The target is an SCP domain-containing protein from cartilaginous fish (Chondrichthyes), or possibly one domain of it.

Target sequence: MAVLKSLQTKLTESSTKAHNSYRKIHQAPPLTYNKEITKECQEWANYLAPAGKMEHSTTKNGENIWYKWATDLGEVFGKEAVDAWYNEIKDYNFNEPGFKSETGHFTQLVWKSTTEMGIAYAVHENVAIAVAQYSPAGNITNPSFFEENVLPPATSNTGLIAYW

Starting minibinder sequence: MKKKVKEIKLKNVIPYKDEKGNYIFYDRDLNQAAIFKADEDGEVTDEEYEEVKKQYKKMREEYKKYREEKLKEFRKLIKEKEGEGTLNI

Folding the sequences together gives this model.
Amino acid sequence: MAVLKSLQTKLTESSTKAHNSYRKIHQAPPLTYNKEITKECQEWANYLAPAGKMEHSTTKNGENIWYKWATDLGEVFGKEAVDAWYNEIKDYNFNEPGFKSETGHFTQLVWKSTTEMGIAYAVHENVAIAVAQYSPAGNITNPSFFEENVLPPATSNTGLIAYW
Amino acid sequence: MKKKVKEIKLKNVIPYKDEKGNYIFYDRDLNQAAIFKADEDGEVTDEEYEEVKKQYKKMREEYKKYREEKLKEFRKLIKEKEGEGTLNI
């Protein structure tokens, strides 16, 4: 079931803003919102929610998916998915850069060379789904790519103290 | 011996060429890719191809174990403790 158009716009804007706030911390340029990518995200989210499935699409873009099930789903959650992807940073070792399943959503979120994104939401009964896609895709495992694209937190009066 | 990158077939992998000329094998389930450095005809050596297959197989095995564990935790949270759960995919 589609969410109202005005609510979708609010969710997309807050989600894009959250991405770019996190990316700024990691010295990554802001992502440009792409409505064609968002259309792909919406189609996939609309498929996953009623099917109860947890799988990636066949896109060439990078793809982060957030799946929530609740007995009482409650109100729509603009930043919740983005925060869940970013919070994987607690398990990421900047002294040993590389891909791990535990941190792959964080590393894609802050991937420096990614320039565009789309994101869409679907709700069906007890299930809420966020699908985000990124172009060019991140998480490229060849030597030096993680080191160059997943930078530690940059200057902030509060953020950098934790990484000295 | 050389092979054309676009003829290389790995399960769940979509090969393509990026804007910088790198050939990318990207696994949707793993949200990750590998790059071949191809010659001007879009080809890679048999040695490069076999190394990608080996790395891909290893990463797929590690992902399957991780995913199974996370799904088990997710279902347990819903059923036994809190009446809600979230999962990154």

All structures and changes in binding described here come from computation, not measurement.

Q: What does Phe74Tyr do in the binder's helix?

A: It brings a large predicted loss. Phe74 packs against target Met54 and Tyr67, whereas the tyrosine candidate yields no reliable model of the complex. The added hydroxyl may be too bulky or polar for this hydrophobic spot, but there are no new contacts to check that against. The starting design remains the parent sequence, the best so far and the basis for the next candidate.

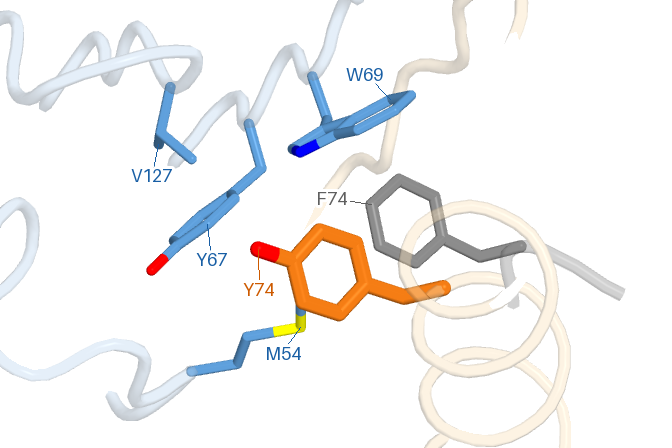
Phe74Tyr is shown with the old side chain in gray, the new one in orange, and target Met54, Tyr67 and Trp69 in blue. Here and below, any dashes link polar atoms that lie close in one sampled model; the discussion ignores those that don't recur across predictions.

Q: How does Ile89Met fare at the end of the binder's last strand?

A: It is predicted to be deleterious and is dropped. Both residues hydrogen-bond through their backbone to target Ile65 and His105 and touch Met54, but methionine trades packing on Ile65 for contact with Glu55. A compact, branched side chain probably fits here better than a long, flexible one.

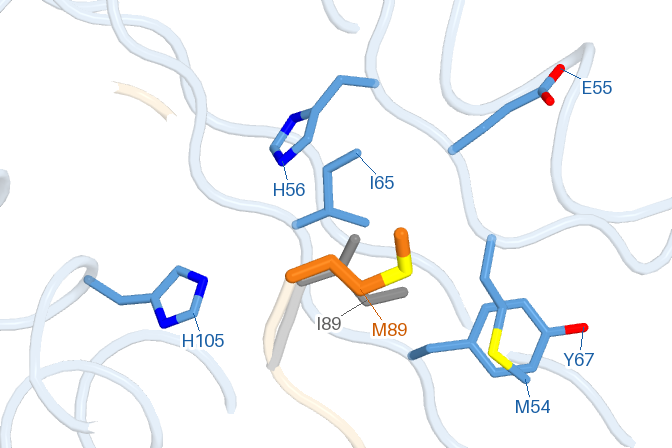
Ile89Met is shown with target Met54, Glu55, Ile65 and His105.

Q: What follows from Ala33Lys, in the binder strand that runs along target Asn139 and Thr141?

A: The result is a predicted loss, so the parent sequence stands. Lysine keeps alanine's backbone hydrogen bonds to those residues and adds packing on target Ala137. However, binder Asn31 loses its hydrogen bonds to target Asn64 and Asn139, suggesting that the long side chain unsettles its neighbor.

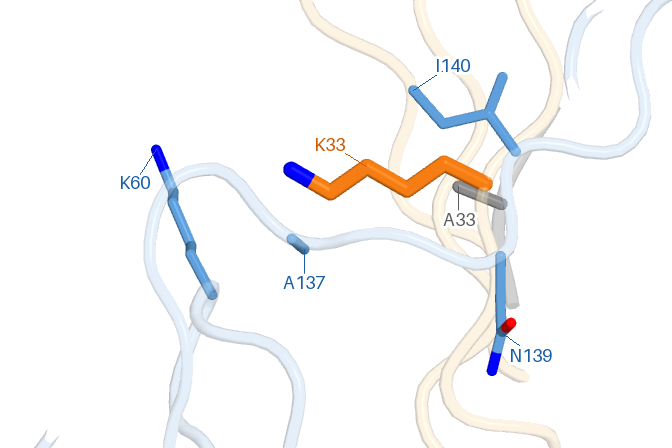
Ala33Lys is shown with target Ala137, Asn139 and Ile140.

Q: What is the effect of Arg28Met in a binder loop?

A: The replacement is predicted to be neutral and is not kept. Arginine lies along target Thr58, Thr59 and Lys60, hydrogen-bonding to the backbone of the last two, while methionine touches only Thr58. Those bonds apparently contribute little overall, perhaps because water competes for them.

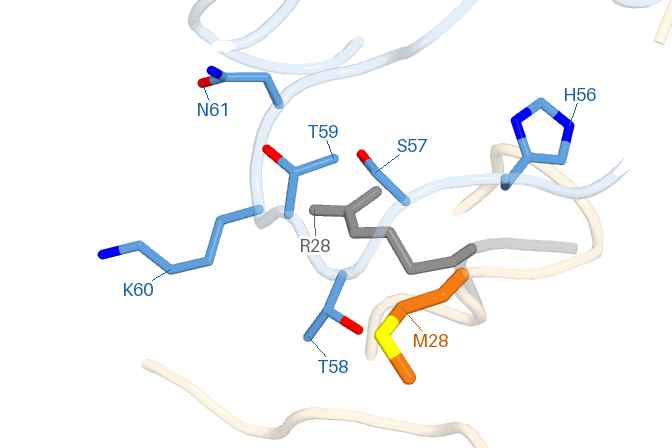
Arg28Met is shown with target Thr58, Thr59 and Lys60.

Q: How does Tyr26Lys, in a binder strand, compare with the parent sequence?

A: It gives a predicted gain, and this candidate becomes the parent sequence. Tyrosine rests on target Gly62 and Ala137. Lysine instead packs on Lys60 and hydrogen-bonds to the backbone of Thr59 and Asn61. Its flexible chain and amino group seem well suited to reaching the carbonyl oxygens of this target loop.

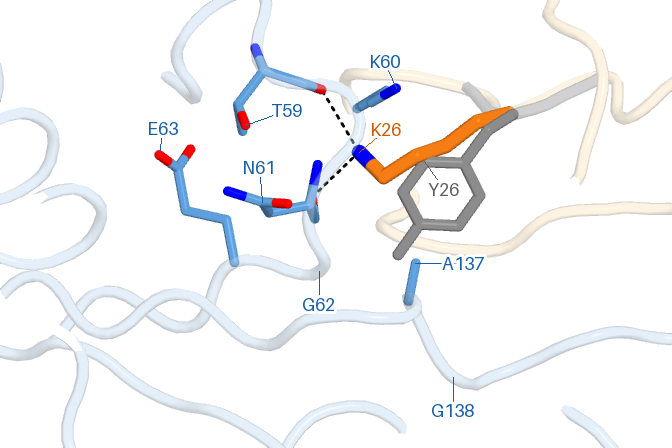
Tyr26Lys is shown with target Thr59, Lys60, Asn61, Gly62 and Ala137.

Q: What happens with Ile89Val in the binder's last strand?

A: Predicted binding is essentially unchanged, and Ile89 stays. Valine preserves the packing on target Met54 and Ile65 along with the backbone hydrogen bonds. Like isoleucine, it branches close to the backbone, a shape that suits strands and may be what methionine lacks.

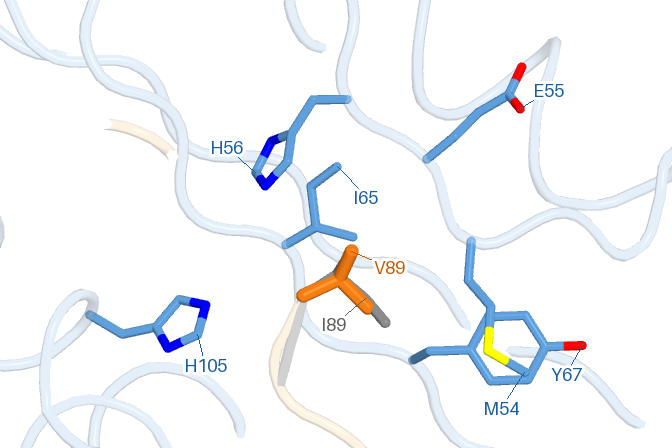
Ile89Val is shown with target Met54, Ile65 and His105.

Q: What does Arg28Gln do in the binder loop?

A: It is predicted to be neutral and is set aside. With Lys26 now in the binder, Arg28 only grazes target His56, Ser57 and Thr58, so there is little to lose. Glutamine packs on Thr58, much as methionine does.

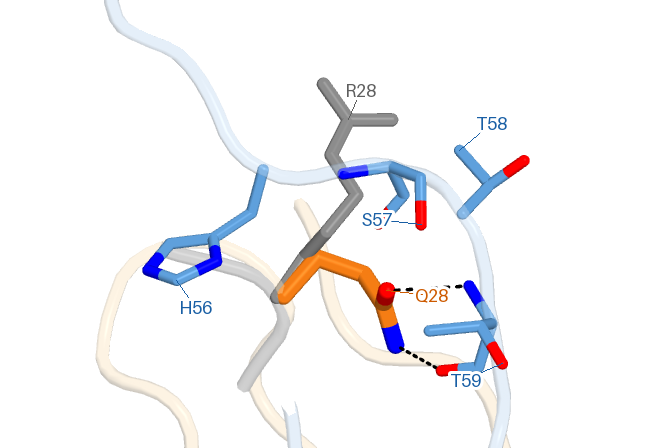
Arg28Gln is shown with target His56, Ser57 and Thr58.

Q: How does Thr86Arg fare in the binder's last strand?

A: A predicted loss rules it out. Both side chains pack on target Trp66 and Lys68. Arginine adds a salt bridge to Glu80 but also puts positive charge near Lys68. That repulsion, or giving up threonine's preference for strands, may outweigh the new bridge.

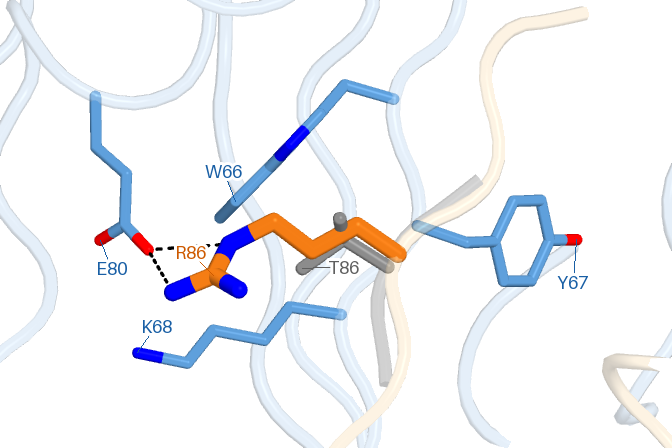
Thr86Arg is shown with target Trp66, Lys68 and Glu80.

Q: What comes of Gly83Glu, in the loop leading into that binder strand?

A: This replacement is predicted to be deleterious, and glycine stays. Gly83 bonds backbone to backbone with target Thr71, whereas glutamate only brushes Trp69, Ala70 and Thr71. Binder Lys26 also loses its bond to target Thr59, and a new salt bridge from binder Glu84 to target Lys68 does not compensate. Glycine's flexibility probably allows the close backbone approach.

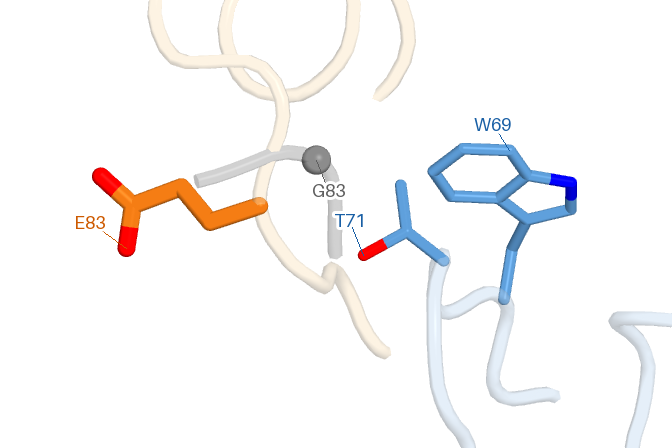
Gly83Glu is shown with target Trp69 and Thr71.

Q: What is the effect of Asn31Gln, in the binder strand that holds Ala33?

A: The candidate shows a predicted gain and becomes the parent sequence. Glutamine keeps asparagine's contacts with target Glu63 and its backbone bond to Asn139, gives up a hydrogen bond to Asn64, and reaches His56. Binder Arg28 now packs on His56 too. The extra methylene seems to extend the interface while preserving a polar amide.

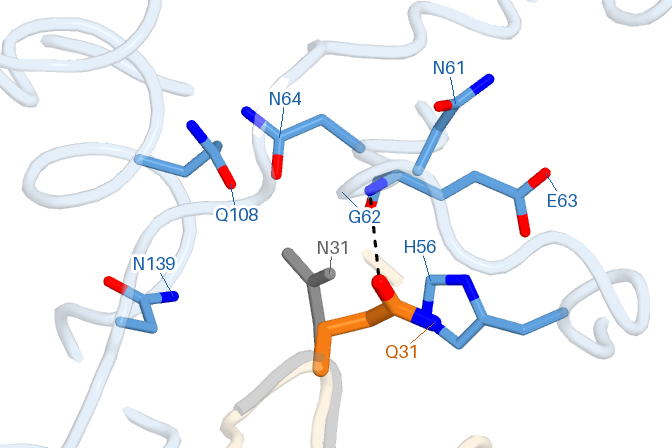
Asn31Gln is shown with target His56, Glu63, Asn64 and Asn139.

Q: What happens when the binder takes Leu30Ile in a loop, Ala34Ile in a strand and Arg67Phe in the helix together?

A: The combination is predicted to be beneficial, and all three enter the parent sequence. Position 30 packs on target Phe99 before and after, and position 34 still makes only marginal contact with Thr141 and Asn142. Arg67 has no persistent target contact at this stage, whereas phenylalanine packs on Met54. Covering that hydrophobic side chain is a plausible explanation, but no replacement is tested alone, so none can take the credit.

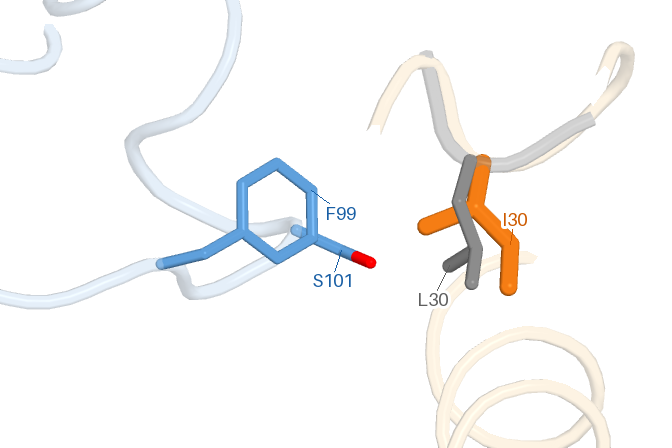
Leu30Ile is shown with target Phe99 and Ser101.

Q: How do Gln31Arg, Ala33Ile and Ile89Val, all in binder strands, fare together?

A: They produce a large predicted loss, and none is kept. Arg31 abandons glutamine's contacts with target Glu63 for Gly104 and His105. Ile33 keeps its backbone bonds and adds packing on Ala137 and Ile140, while Val89 stops packing on His56. Since Ile89Val alone is neutral in an earlier parent sequence, suspicion falls on the larger side chains at 31 and 33, though their effects cannot be separated.

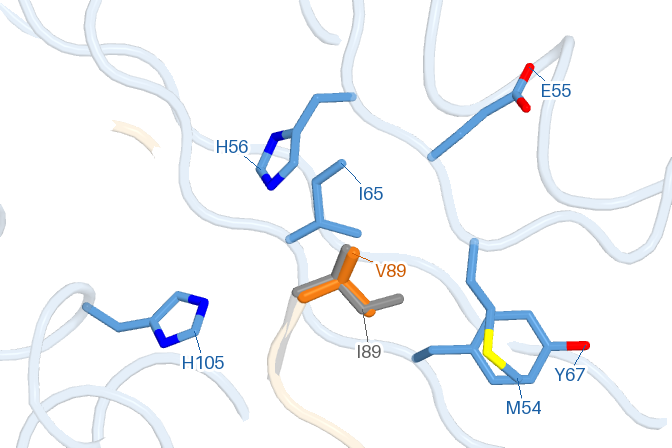
Ile89Val is shown with target Met54, His56, Ile65 and His105.

Q: What does Arg28Pro do in the binder loop?

A: It leads to a predicted loss and is discarded. Arg28 now packs along target His56, Ser57 and Thr58 and hydrogen-bonds to the His56 backbone, while proline hardly reaches them. Binder Tyr16 and Gln31 gain hydrogen bonds without making up the difference. Methionine and glutamine are tolerated in earlier parent sequences, so proline's rigidity or short reach may matter more than the missing charge.

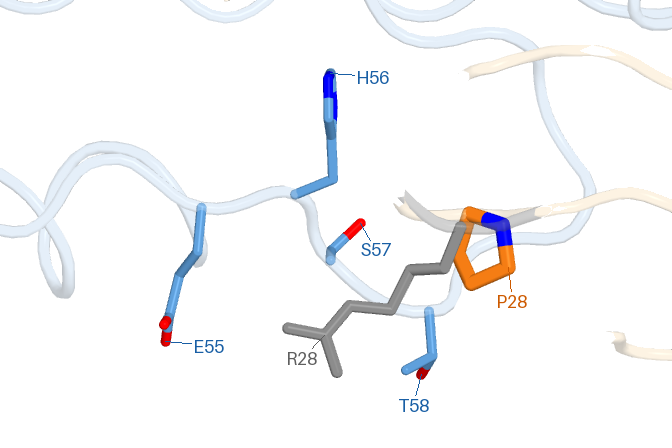
Arg28Pro is shown with target His56, Ser57 and Thr58.

Q: How does Ile89Val fare by itself in the current parent sequence?

A: It is again predicted to be neutral, and isoleucine is retained. Valine loses the packing on target His56 but keeps Met54, Ile65 and the backbone hydrogen bonds. This supports attributing the large predicted loss of the combined candidate mainly to Gln31Arg, Ala33Ile or both.

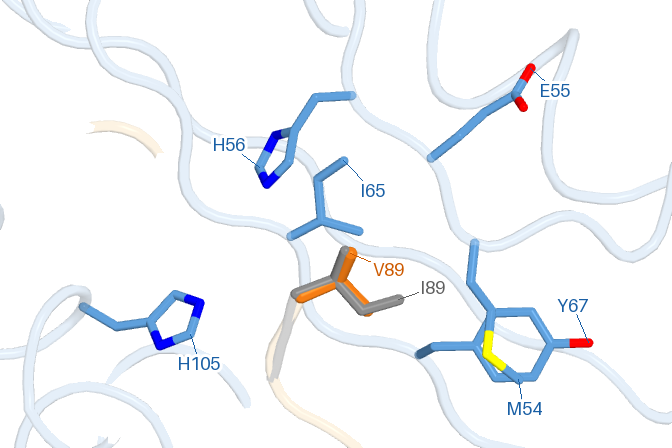
Ile89Val is shown with target Met54, His56, Ile65 and His105.

Q: What about Ile89Ser at the same binder position?

A: Serine is predicted to be deleterious and is not adopted. It touches target Met54 and hydrogen-bonds to His56, but loses isoleucine's packing on His56 and Ile65. Binder Leu71 and Phe74 also lose contact with Met54, hinting that a small polar residue loosens the hydrophobic cluster. Serine and methionine both forfeit the Ile65 packing that valine preserves.

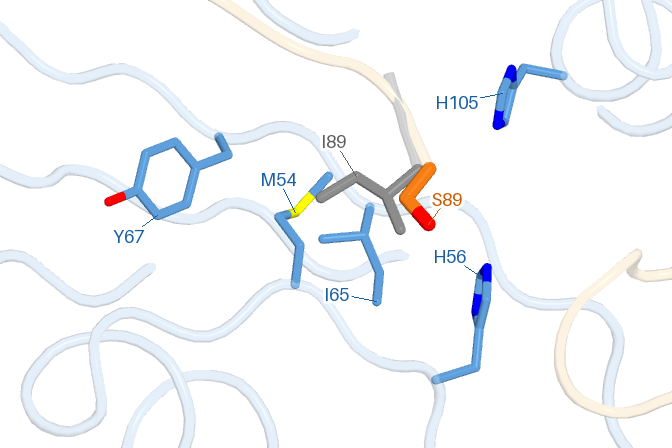
Ile89Ser is shown with target Met54, His56 and Ile65.

Q: What is the effect of Ile78Val in the binder's helix?

A: There is no appreciable predicted gain or loss, so the parent sequence stands. Both residues pack on target Trp69, and the smaller hydrophobic side chain apparently covers enough of its ring.

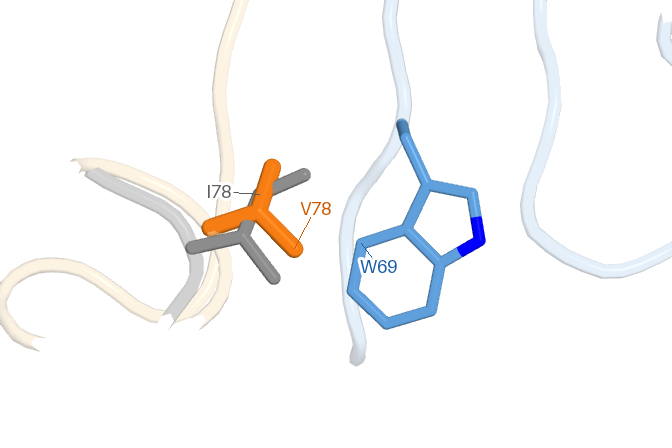
Ile78Val is shown with target Trp69.

Q: What follows from Gln32Ala, in the binder strand beside target Thr141?

A: The replacement is predicted to be neutral and is not carried forward. Alanine still touches target Phe99 but loses glutamine's packing and hydrogen bond with Thr141. Binder Gln55 forms its own hydrogen bond to Thr141, which may offset that change.

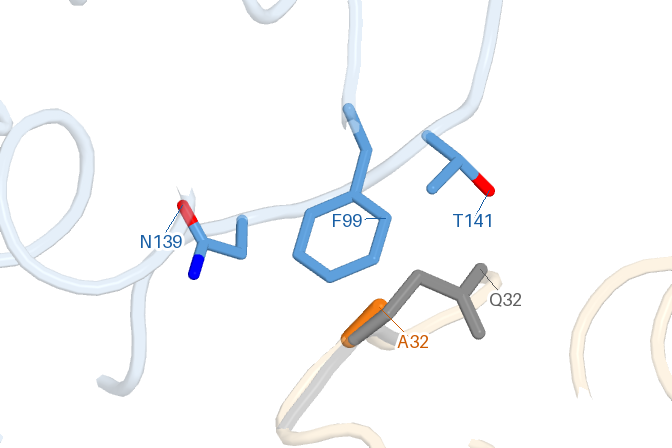
Gln32Ala is shown with target Phe99 and Thr141.

Q: How does Gly85Asn fare in the binder's last strand?

A: It gives a predicted loss, and glycine stays. Backbone pairing with target Trp69 survives, so the local contacts offer no clear explanation. Binder Glu84 gains a salt bridge to target Lys68 but nears the like-charged Glu80, and binder Arg28 loses its bond to target His56. Accommodating a side chain may shift the strand.

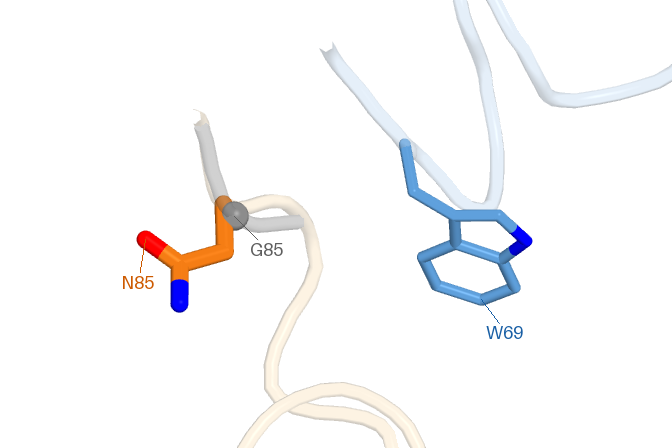
Gly85Asn is shown with target Trp69.

The best design overall carries Tyr26Lys, Leu30Ile, Asn31Gln, Ala34Ile and Arg67Phe. It shows a large predicted gain over the start, and its interface is modelled with confidence.

Final sequence: MKKKVKEIKLKNVIPYKDEKGNYIFKDRDIQQAIIFKADEDGEVTDEEYEEVKKQYKKMREEYKKYFEEKLKEFRKLIKEKEGEGTLNI

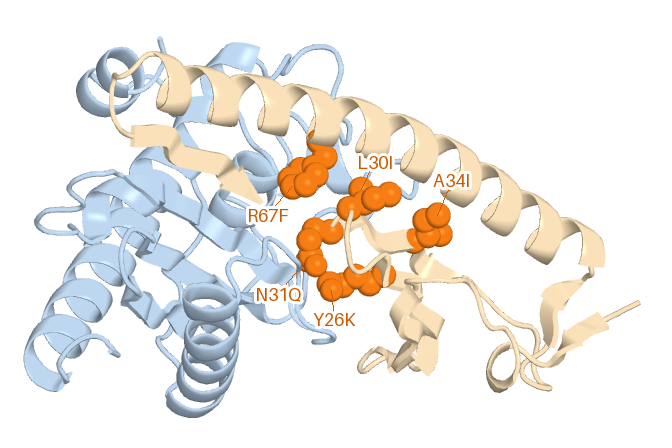
The final complex is shown with the target in pale blue, the binder in pale orange, and side chains that differ from the start as orange spheres.

For this target, the predictions favor a binder anchored by backbone pairing in two places: binder positions 83 to 89 along target Ile65 to Thr71, and binder Ala33 along target Asn139 and Thr141. Small residues suit these stretches, with glycine at 83 and 85, threonine at 86 and alanine at 33. Binder Asn88, never varied, hydrogen-bonds to target Ala84 and Glu88.

Around target Met54, Ile65, Tyr67 and Trp69, the predictions favor hydrophobic side chains of the right shape: phenylalanine at binder position 74 and isoleucine or valine at 78 and 89. Phe67 joins this cluster, though it is supported only together with Ile30 and Ile34. The target stretch from His56 to Glu63 suits polar side chains that reach its backbone, namely binder Lys26 and Gln31. Binder position 32 accepts alanine, and 28 tolerates methionine or glutamine.

The predictions argue against tyrosine at binder position 74, methionine or serine at 89, proline at 28, arginine at 86, lysine at 33, Arg31 combined with Ile33, and replacing either glycine. An added salt bridge or hydrogen bond is no assurance of a predicted gain, especially when existing packing or backbone pairing is disturbed.